Biochemist: How does the starting minibinder sit on its target, beta-crystallin B2? Here are the sequences.

Target: MASDHQTQAGKPQSLNPKIIIFEQENFQGHSHELNGPCPNLKETGVEKAGSVLVQAGPWVGYQYPGYRGLQYLLEKGDYKDSSDFGAPHPQVQSVRRIRDMQWHQRGAFHPSN

Starting binder: MSEEIKYVLREFKKMVKEATKEQLKLYLENAKVPRFLAKRKRGRELAEEQERIVEKRLKELEQ

A model of the two together, with the target as the first chain:
Amino acid sequence: MASDHQTQAGKPQSLNPKIIIFEQENFQGHSHELNGPCPNLKETGVEKAGSVLVQAGPWVGYQYPGYRGLQYLLEKGDYKDSSDFGAPHPQVQSVRRIRDMQWHQRGAFHPSN
Amino acid sequence: MSEEIKYVLREFKKMVKEATKEQLKLYLENAKVPRFLAKRKRGRELAEEQERIVEKRLKELEQ
Repeated sequence: MASDHQTQAGKPQSLNPKIIIFEQENFQGHSHELNGPCPNLKETGVEKAGSVLVQAGPWVGYQYPGYRGLQYLLEKGDYKDSSDFGAPHPQVQSVRRIRDMQWHQRGAFHPSN
Repeated sequence: MSEEIKYVLREFKKMVKEATKEQLKLYLENAKVPRFLAKRKRGRELAEEQERIVEKRLKELEQ
């Protein structure tokens, strides 16, 4: 298995994250990879969303934990800084995929889609 | 408007219906800048529609 912290060609078998959040602009600094909803990024050590790569989406990023505050649409693609997704500051403290919004509200037992 | 955006707006409307006048005013104050910053059309359209929803609800509550 790959133990490299950087994305490398030939290692997609370690689960490609659906979204990668970088603490600094231009995909620099520590990165945090997510495949599912995160109601509190602060507790995972993610204090800032300086840049964001969305590999499968769309997601909604939220200003505060618990999916509260301003909301930012994060579509598949690259956001080199927070202004690219509409945030004047890189404050995103919860995030969930739009698909997961349906599952969490109704899908603990059996979604009724 | 895409199905994803329609879904986000549906959930947003539920939250707005439950919000107080003061919370909605704060939302609008905080939202003034993000619309101009978002570089992708769908993100701007979502933000614009969310602002419109909040403004409409505020007018309802003030009447």

Structural biologist: The binder's first helix lies against the target's Val60, Leu73, Ile98 and Met101, and its second meets target Leu70. The following loop covers the target from Ser83 to Pro88 and hydrogen-bonds around Tyr79, while the third helix reaches target Gln71 and Glu75. All structures and outcomes here are computed, and none has been checked by experiment.

Biochemist: Each variant is compared with the template, the best design so far. What about Glu4Lys/Leu37Phe? Binder Glu4 rests on target Pro58 and Ile98, and binder Leu37 on target Ser83, Gly86 and Pro88.

Structural biologist: Predicted binding is about the same, so the template stays. Lys4 keeps the Ile98 contact, while Phe37 only grazes target Ser83 and Asp84. Binder Phe12 picks up target Leu70 and Gln71, so gains may offset losses.

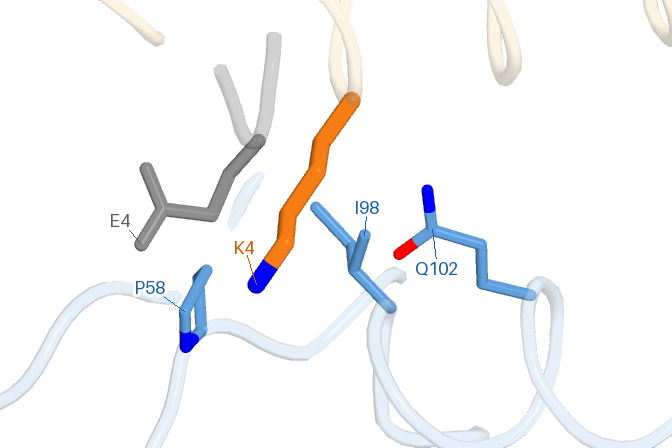
Glu4Lys beside target Pro58, Ile98 and Gln102, with the old side chain gray, the new one orange and target residues blue. Here and below, any dashes link polar atoms that lie close in one sampled model; the text follows the consensus of the predictions, so the two can differ.

Biochemist: Binder Val8, in the first helix, packs against target Val60 and Ile98. What does Val8Ile do?

Structural biologist: It is predicted to weaken binding, and no reliable pose emerges. Isoleucine adds bulk while still branching next to the backbone, a shape that may fit poorly here.

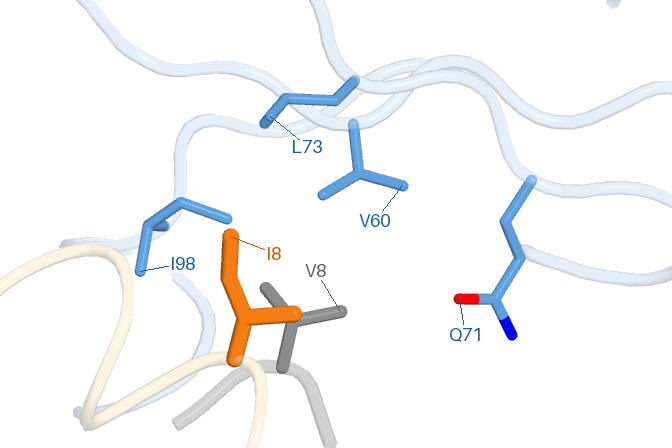
Val8Ile with target Val60, Gln71, Leu73 and Ile98.

Biochemist: And Glu4His, at the binder position touching target Pro58 and Ile98?

Structural biologist: That ranks lower, and its placement is uncertain. A ring might fit less easily than a flexible chain, but there are no dependable contacts to confirm that.

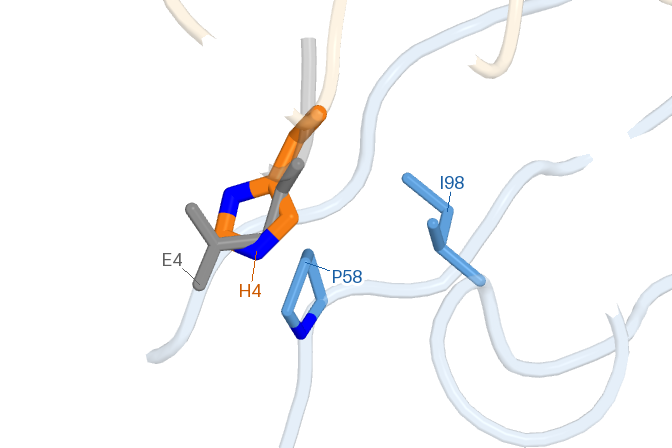
Glu4His near target Pro58 and Ile98.

Biochemist: In the same helix, Tyr7 leans on target Met101 and Gln102. How does Tyr7Lys fare?

Structural biologist: Predicted affinity hardly moves, and Tyr7 stays. Lys7 lies along target Ile98 and Met101 and hydrogen-bonds to their backbone, which probably makes up for the missing ring.

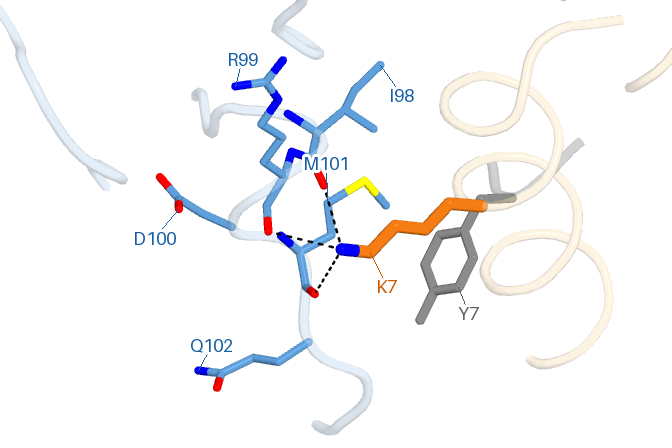
Tyr7Lys alongside the target stretch from Ile98 to Gln102.

Biochemist: Gly43, in the binder's third helix, just brushes target Leu73 and Glu75. What happens with Gly43Arg?

Structural biologist: It is predicted to bind far worse, with no trustworthy pose. Arginine could in principle pair with Glu75, but glycine probably allows a close approach that a large side chain blocks.

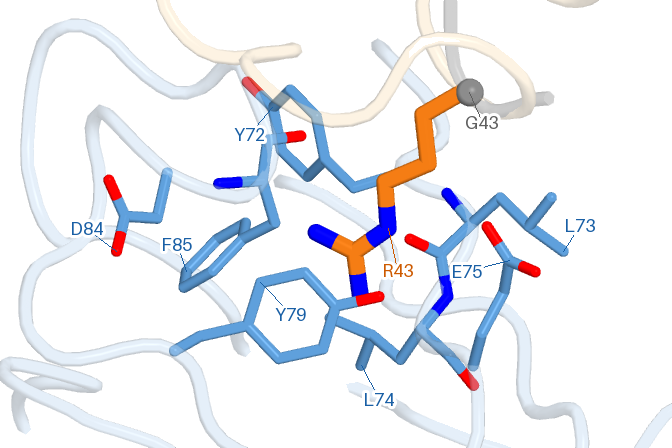
Gly43Arg laid onto the template's pose, near target Leu73, Glu75 and Tyr79.

Biochemist: Take Ile5Ala/Tyr7Glu. Binder Ile5 touches target Leu73, and Tyr7 covers target Met101 and Gln102.

Structural biologist: Predicted affinity falls sharply, and the binder cannot be placed with confidence. Alanine removes hydrophobic bulk and glutamate puts a negative charge beside a methionine. Either could be responsible.

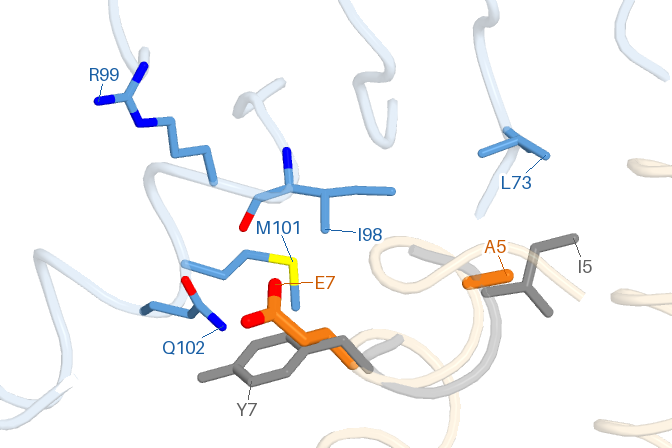
Ile5Ala/Tyr7Glu overlaid on the template's pose, with target Leu73, Ile98, Met101 and Gln102.

Biochemist: What about Ala31Glu/Ala38Leu? Ala31, in the binder's second helix, grazes target Leu70, and Ala38, in the loop, skims the target from Ser83 to Gly86.

Structural biologist: The pair ranks far lower and gives no dependable pose. Burying a charge against Leu70 could be costly, or the larger leucine could crowd the loop. This variant cannot separate the two.

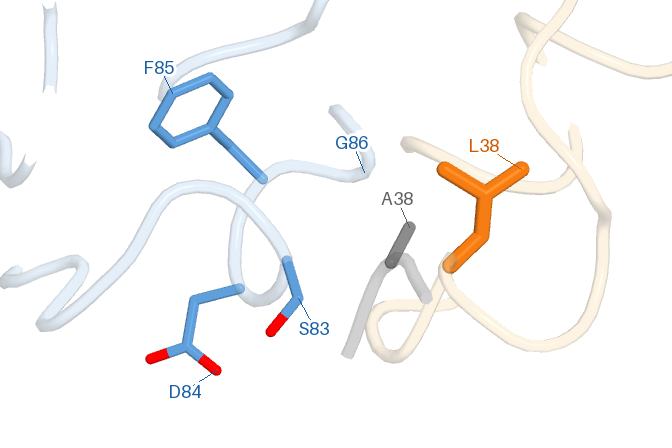
Ala38Leu beside target Ser83, Asp84, Phe85 and Gly86.

Biochemist: Met15, in the binder's first helix, has no consistent contact with the target. What does Met15Glu do?

Structural biologist: It is predicted to strengthen binding and becomes the template. Glu15 lies against target Arg68 and hydrogen-bonds to the backbone of Gly69, and binder Glu11 gains a salt bridge to target Arg96. An acid plausibly suits this positively charged neighbourhood.

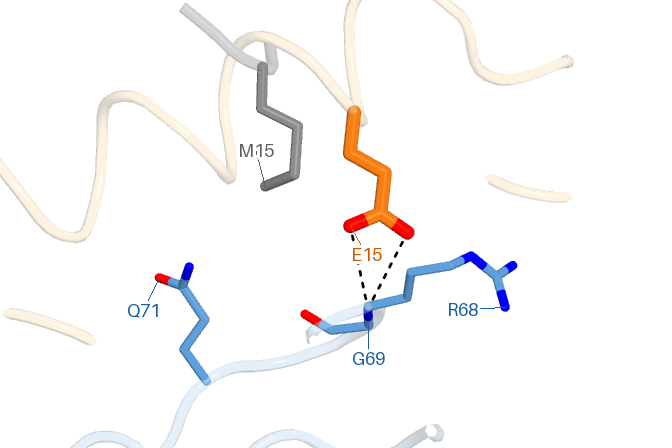
Met15Glu with target Arg68, Gly69 and Gln71.

Biochemist: Now Val8Leu. In this template, binder Val8 touches target Val60, Gln71, Ile98 and Met101, with a backbone hydrogen bond to Gln71.

Structural biologist: Predicted affinity rises, so Leu8 is carried forward. It keeps those contacts except Ile98, so the contacts alone don't explain the gain. Leucine branches farther out than isoleucine and favors helices, which may let it sit more comfortably.

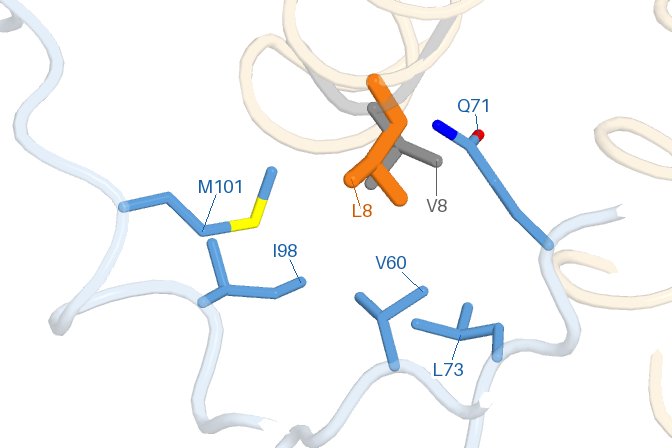
Val8Leu among target Val60, Gln71, Leu73, Ile98 and Met101.

Biochemist: And Glu4Phe/Glu15Tyr? Binder Glu4 now touches target Ile98, while Glu15 engages target Arg68 and the Gly69 backbone.

Structural biologist: Together they are predicted to impair binding. Phe4 reaches target Leu73, Ile98 and Trp103, and Tyr15 rests on Arg68 and Gly69 without the hydrogen bond. Losing the acid may outweigh the added packing, though the ring at position 4 could also contribute.

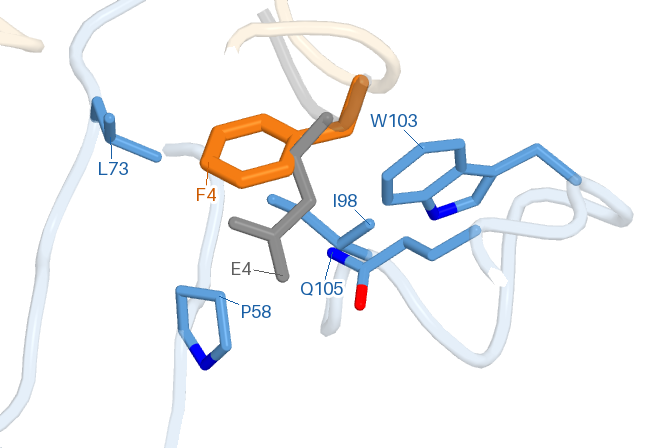
Glu4Phe near target Leu73, Ile98 and Trp103.

Biochemist: What about Glu15Asp, shortening the side chain that meets target Arg68 and Gly69?

Structural biologist: It ranks about level, and Glu15 remains. Asp15 keeps both contacts and forms a salt bridge with Arg68, suggesting that charge matters more here than length.

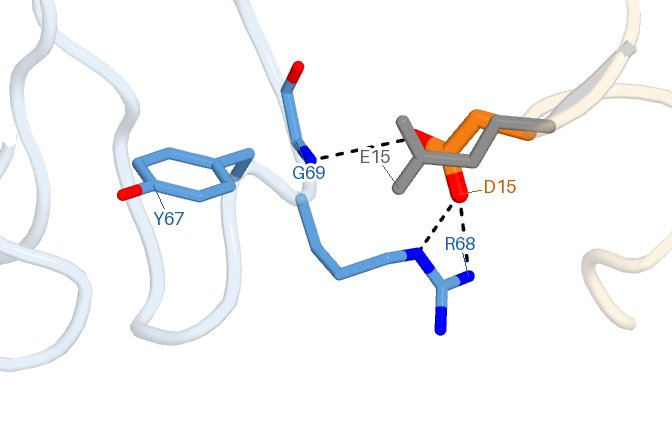
Glu15Asp beside target Tyr67, Arg68 and Gly69.

Biochemist: Consider Ala38Leu/Val54Ile. Binder Ala38 lightly touches the target from Ser83 to Gly86, and Val54, in the third helix, makes no lasting contact.

Structural biologist: This variant is predicted to bind better, and both changes enter the template. Leu38 packs against target Phe85 and Gly86, while Ile54 grazes target Leu70, although binder Lys39 loses its backbone bond to target Asp84. Added hydrophobic contact may explain the gain, but neither change is isolated. Leu38 evidently can fit, which casts suspicion on Ala31Glu in the earlier pair, albeit on a different template.

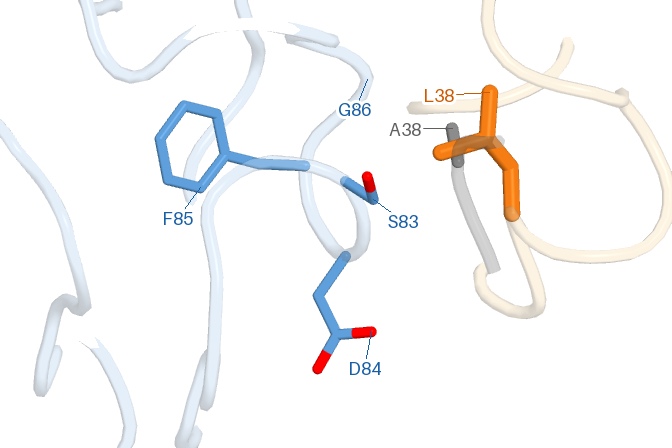
Ala38Leu against the target segment from Ser83 to Gly86.

Biochemist: How about Leu26Ile/Asn30Ala, in the second helix? Binder Leu26 brushes target Gln63 and Tyr64. Asn30 touches Gln63 and makes a backbone hydrogen bond to target Tyr72.

Structural biologist: The pair is predicted to improve binding and becomes the template. Ile26 remains in slight contact, while Ala30 keeps the Tyr72 bond and settles against target Leu70. A small, helix-favoring residue may let the helix nestle there, though Ile26 could share the credit.

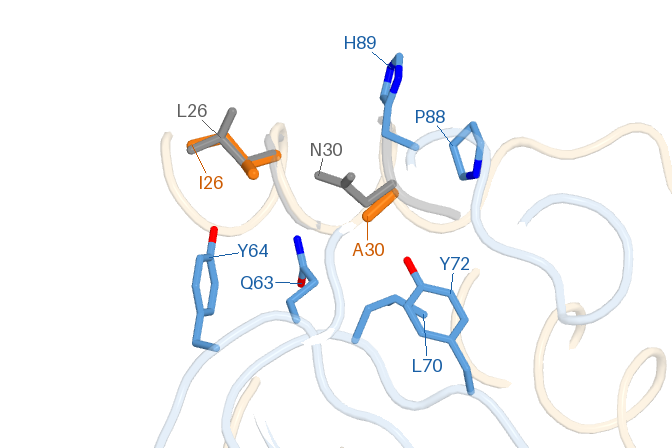
Leu26Ile/Asn30Ala with target Gln63, Tyr64, Leu70 and Tyr72.

Biochemist: In the binder's loop, Val33 touches target Ser83, Gly86, Ala87 and Pro88. Arg40 lies on target Tyr79 and hydrogen-bonds to it and to the Asp78 backbone. What does Val33Ile/Arg40Asn do?

Structural biologist: It ranks lower. Ile33 loses Ala87 and Pro88. Asn40 touches target Glu75 and still bonds to Tyr79, but gives up the packing there and the Asp78 bond, perhaps for lack of reach. Binder Ala30 also loses its bond to target Tyr72. Either change could be at fault.

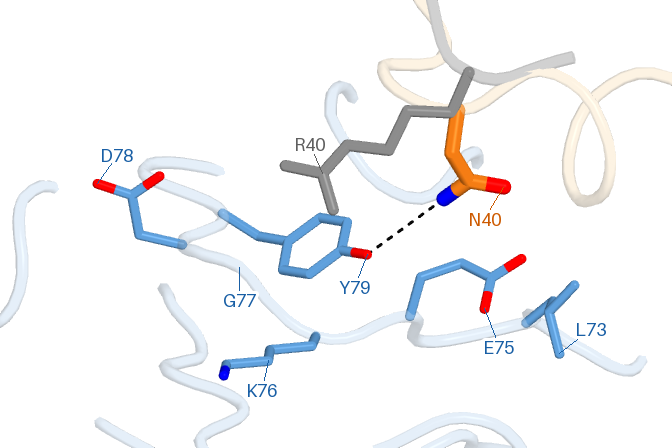
Arg40Asn near target Glu75, Asp78 and Tyr79.

Biochemist: And Glu15Met/Val33Thr? Binder Glu15 now forms a salt bridge with target Arg68, and Val33 covers target Ser83 and Gly86 through Pro88.

Structural biologist: Predicted affinity falls. Met15 touches target Gly69 but loses Arg68, and Thr33 retains only Gly86, hydrogen-bonding to its backbone. Reversing a helpful change probably costs something, so the threonine's share is unclear.

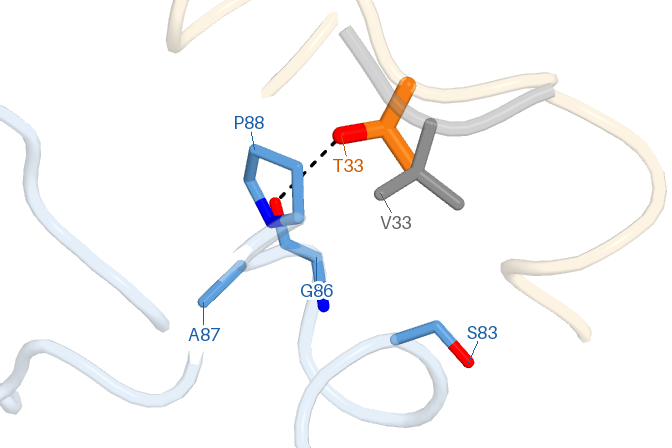
Val33Thr with target Ser83, Gly86, Ala87 and Pro88.

Biochemist: What does Val33Leu do alone, on that same target patch?

Structural biologist: It is predicted to weaken binding. Leu33 keeps Ser83, Gly86 and Pro88 but loses Ala87, and binder Ala30 parts from target Leu70 and Tyr72. The longer side chain may nudge the neighbouring helix out of place.

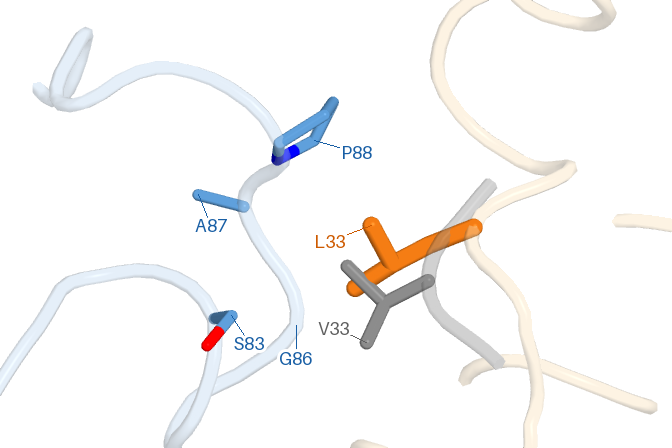
Val33Leu beside target Ser83, Gly86, Ala87 and Pro88.

Biochemist: And Arg40Leu, replacing the binder's link to target Asp78 and Tyr79?

Structural biologist: That is predicted to impair binding severely. Leu40 touches only target Glu75, and binder Ala30 again loses its contacts. A new salt bridge from binder Lys39 to target Asp78 doesn't compensate. This polar site seems to need hydrogen bonds that leucine's side chain cannot supply.

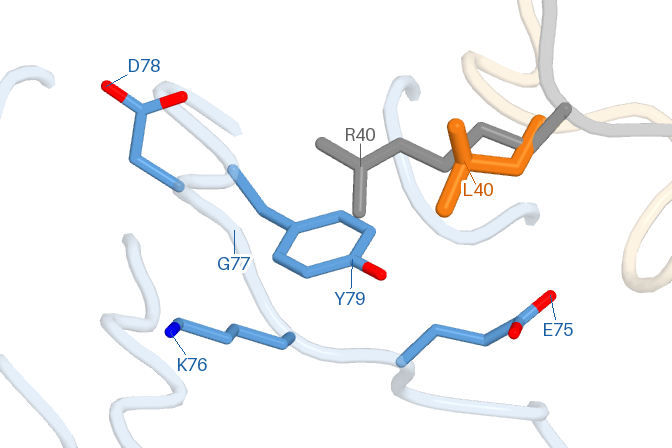
Arg40Leu with the target stretch from Glu75 to Tyr79.

Biochemist: What about Glu4Leu, where the binder's glutamate rests on target Ile98?

Structural biologist: Predicted binding is essentially unchanged, so Glu4 stays. Leu4 adds target Leu73, but binder Leu8 loses target Met101, and the two effects may cancel.

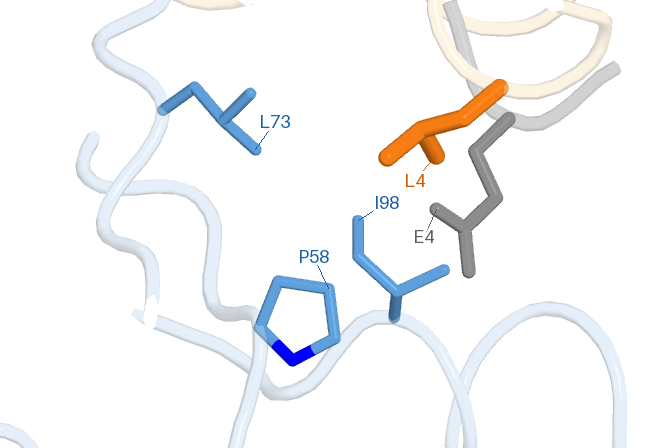
Glu4Leu near target Pro58, Leu73 and Ile98.

Biochemist: Which design comes out best overall?

Structural biologist: The one carrying Val8Leu/Met15Glu/Leu26Ile/Asn30Ala/Ala38Leu/Val54Ile. It ranks far higher than the start, and its interface is predicted with confidence.

Final binder: MSEEIKYLLREFKKEVKEATKEQLKIYLEAAKVPRFLLKRKRGRELAEEQERIIEKRLKELEQ

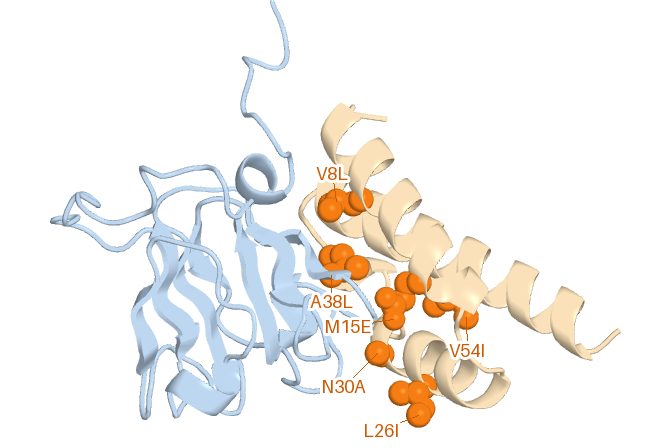
The whole final complex, with the target pale blue, the binder pale orange and side chains that differ from the start as orange spheres.

Biochemist: So what does this target want from a binder?

Structural biologist: In the first helix, the predictions favor leucine at binder position 8, against target Val60, Gln71 and Met101, and an acid at 15, facing target Arg68. In the second, they favor alanines at 30 and 31 against target Leu70, though the evidence comes from paired changes. The loop does best with a compact valine at 33, beside target Gly86 to Pro88, and arginine at 40, bonding to target Asp78 and Tyr79. Leu38 on target Phe85 looks useful, but it arrives with Ile54, just as Ala30 arrives with Ile26. Binder Arg42, Leu46 and Gln50 complete the interface at target Glu75, Leu73 and Gln71, though no variant tests them.

Binder position 4 tolerates leucine and apparently lysine, and position 7 tolerates lysine, without predicted gain. The predictions argue against histidine at 4, isoleucine at 8, leucine at 33 or 40, and arginine in place of Gly43. Less certainly, they disfavor an acid at 31, losing the acid at 15, and trimming Ile5 while making position 7 acidic.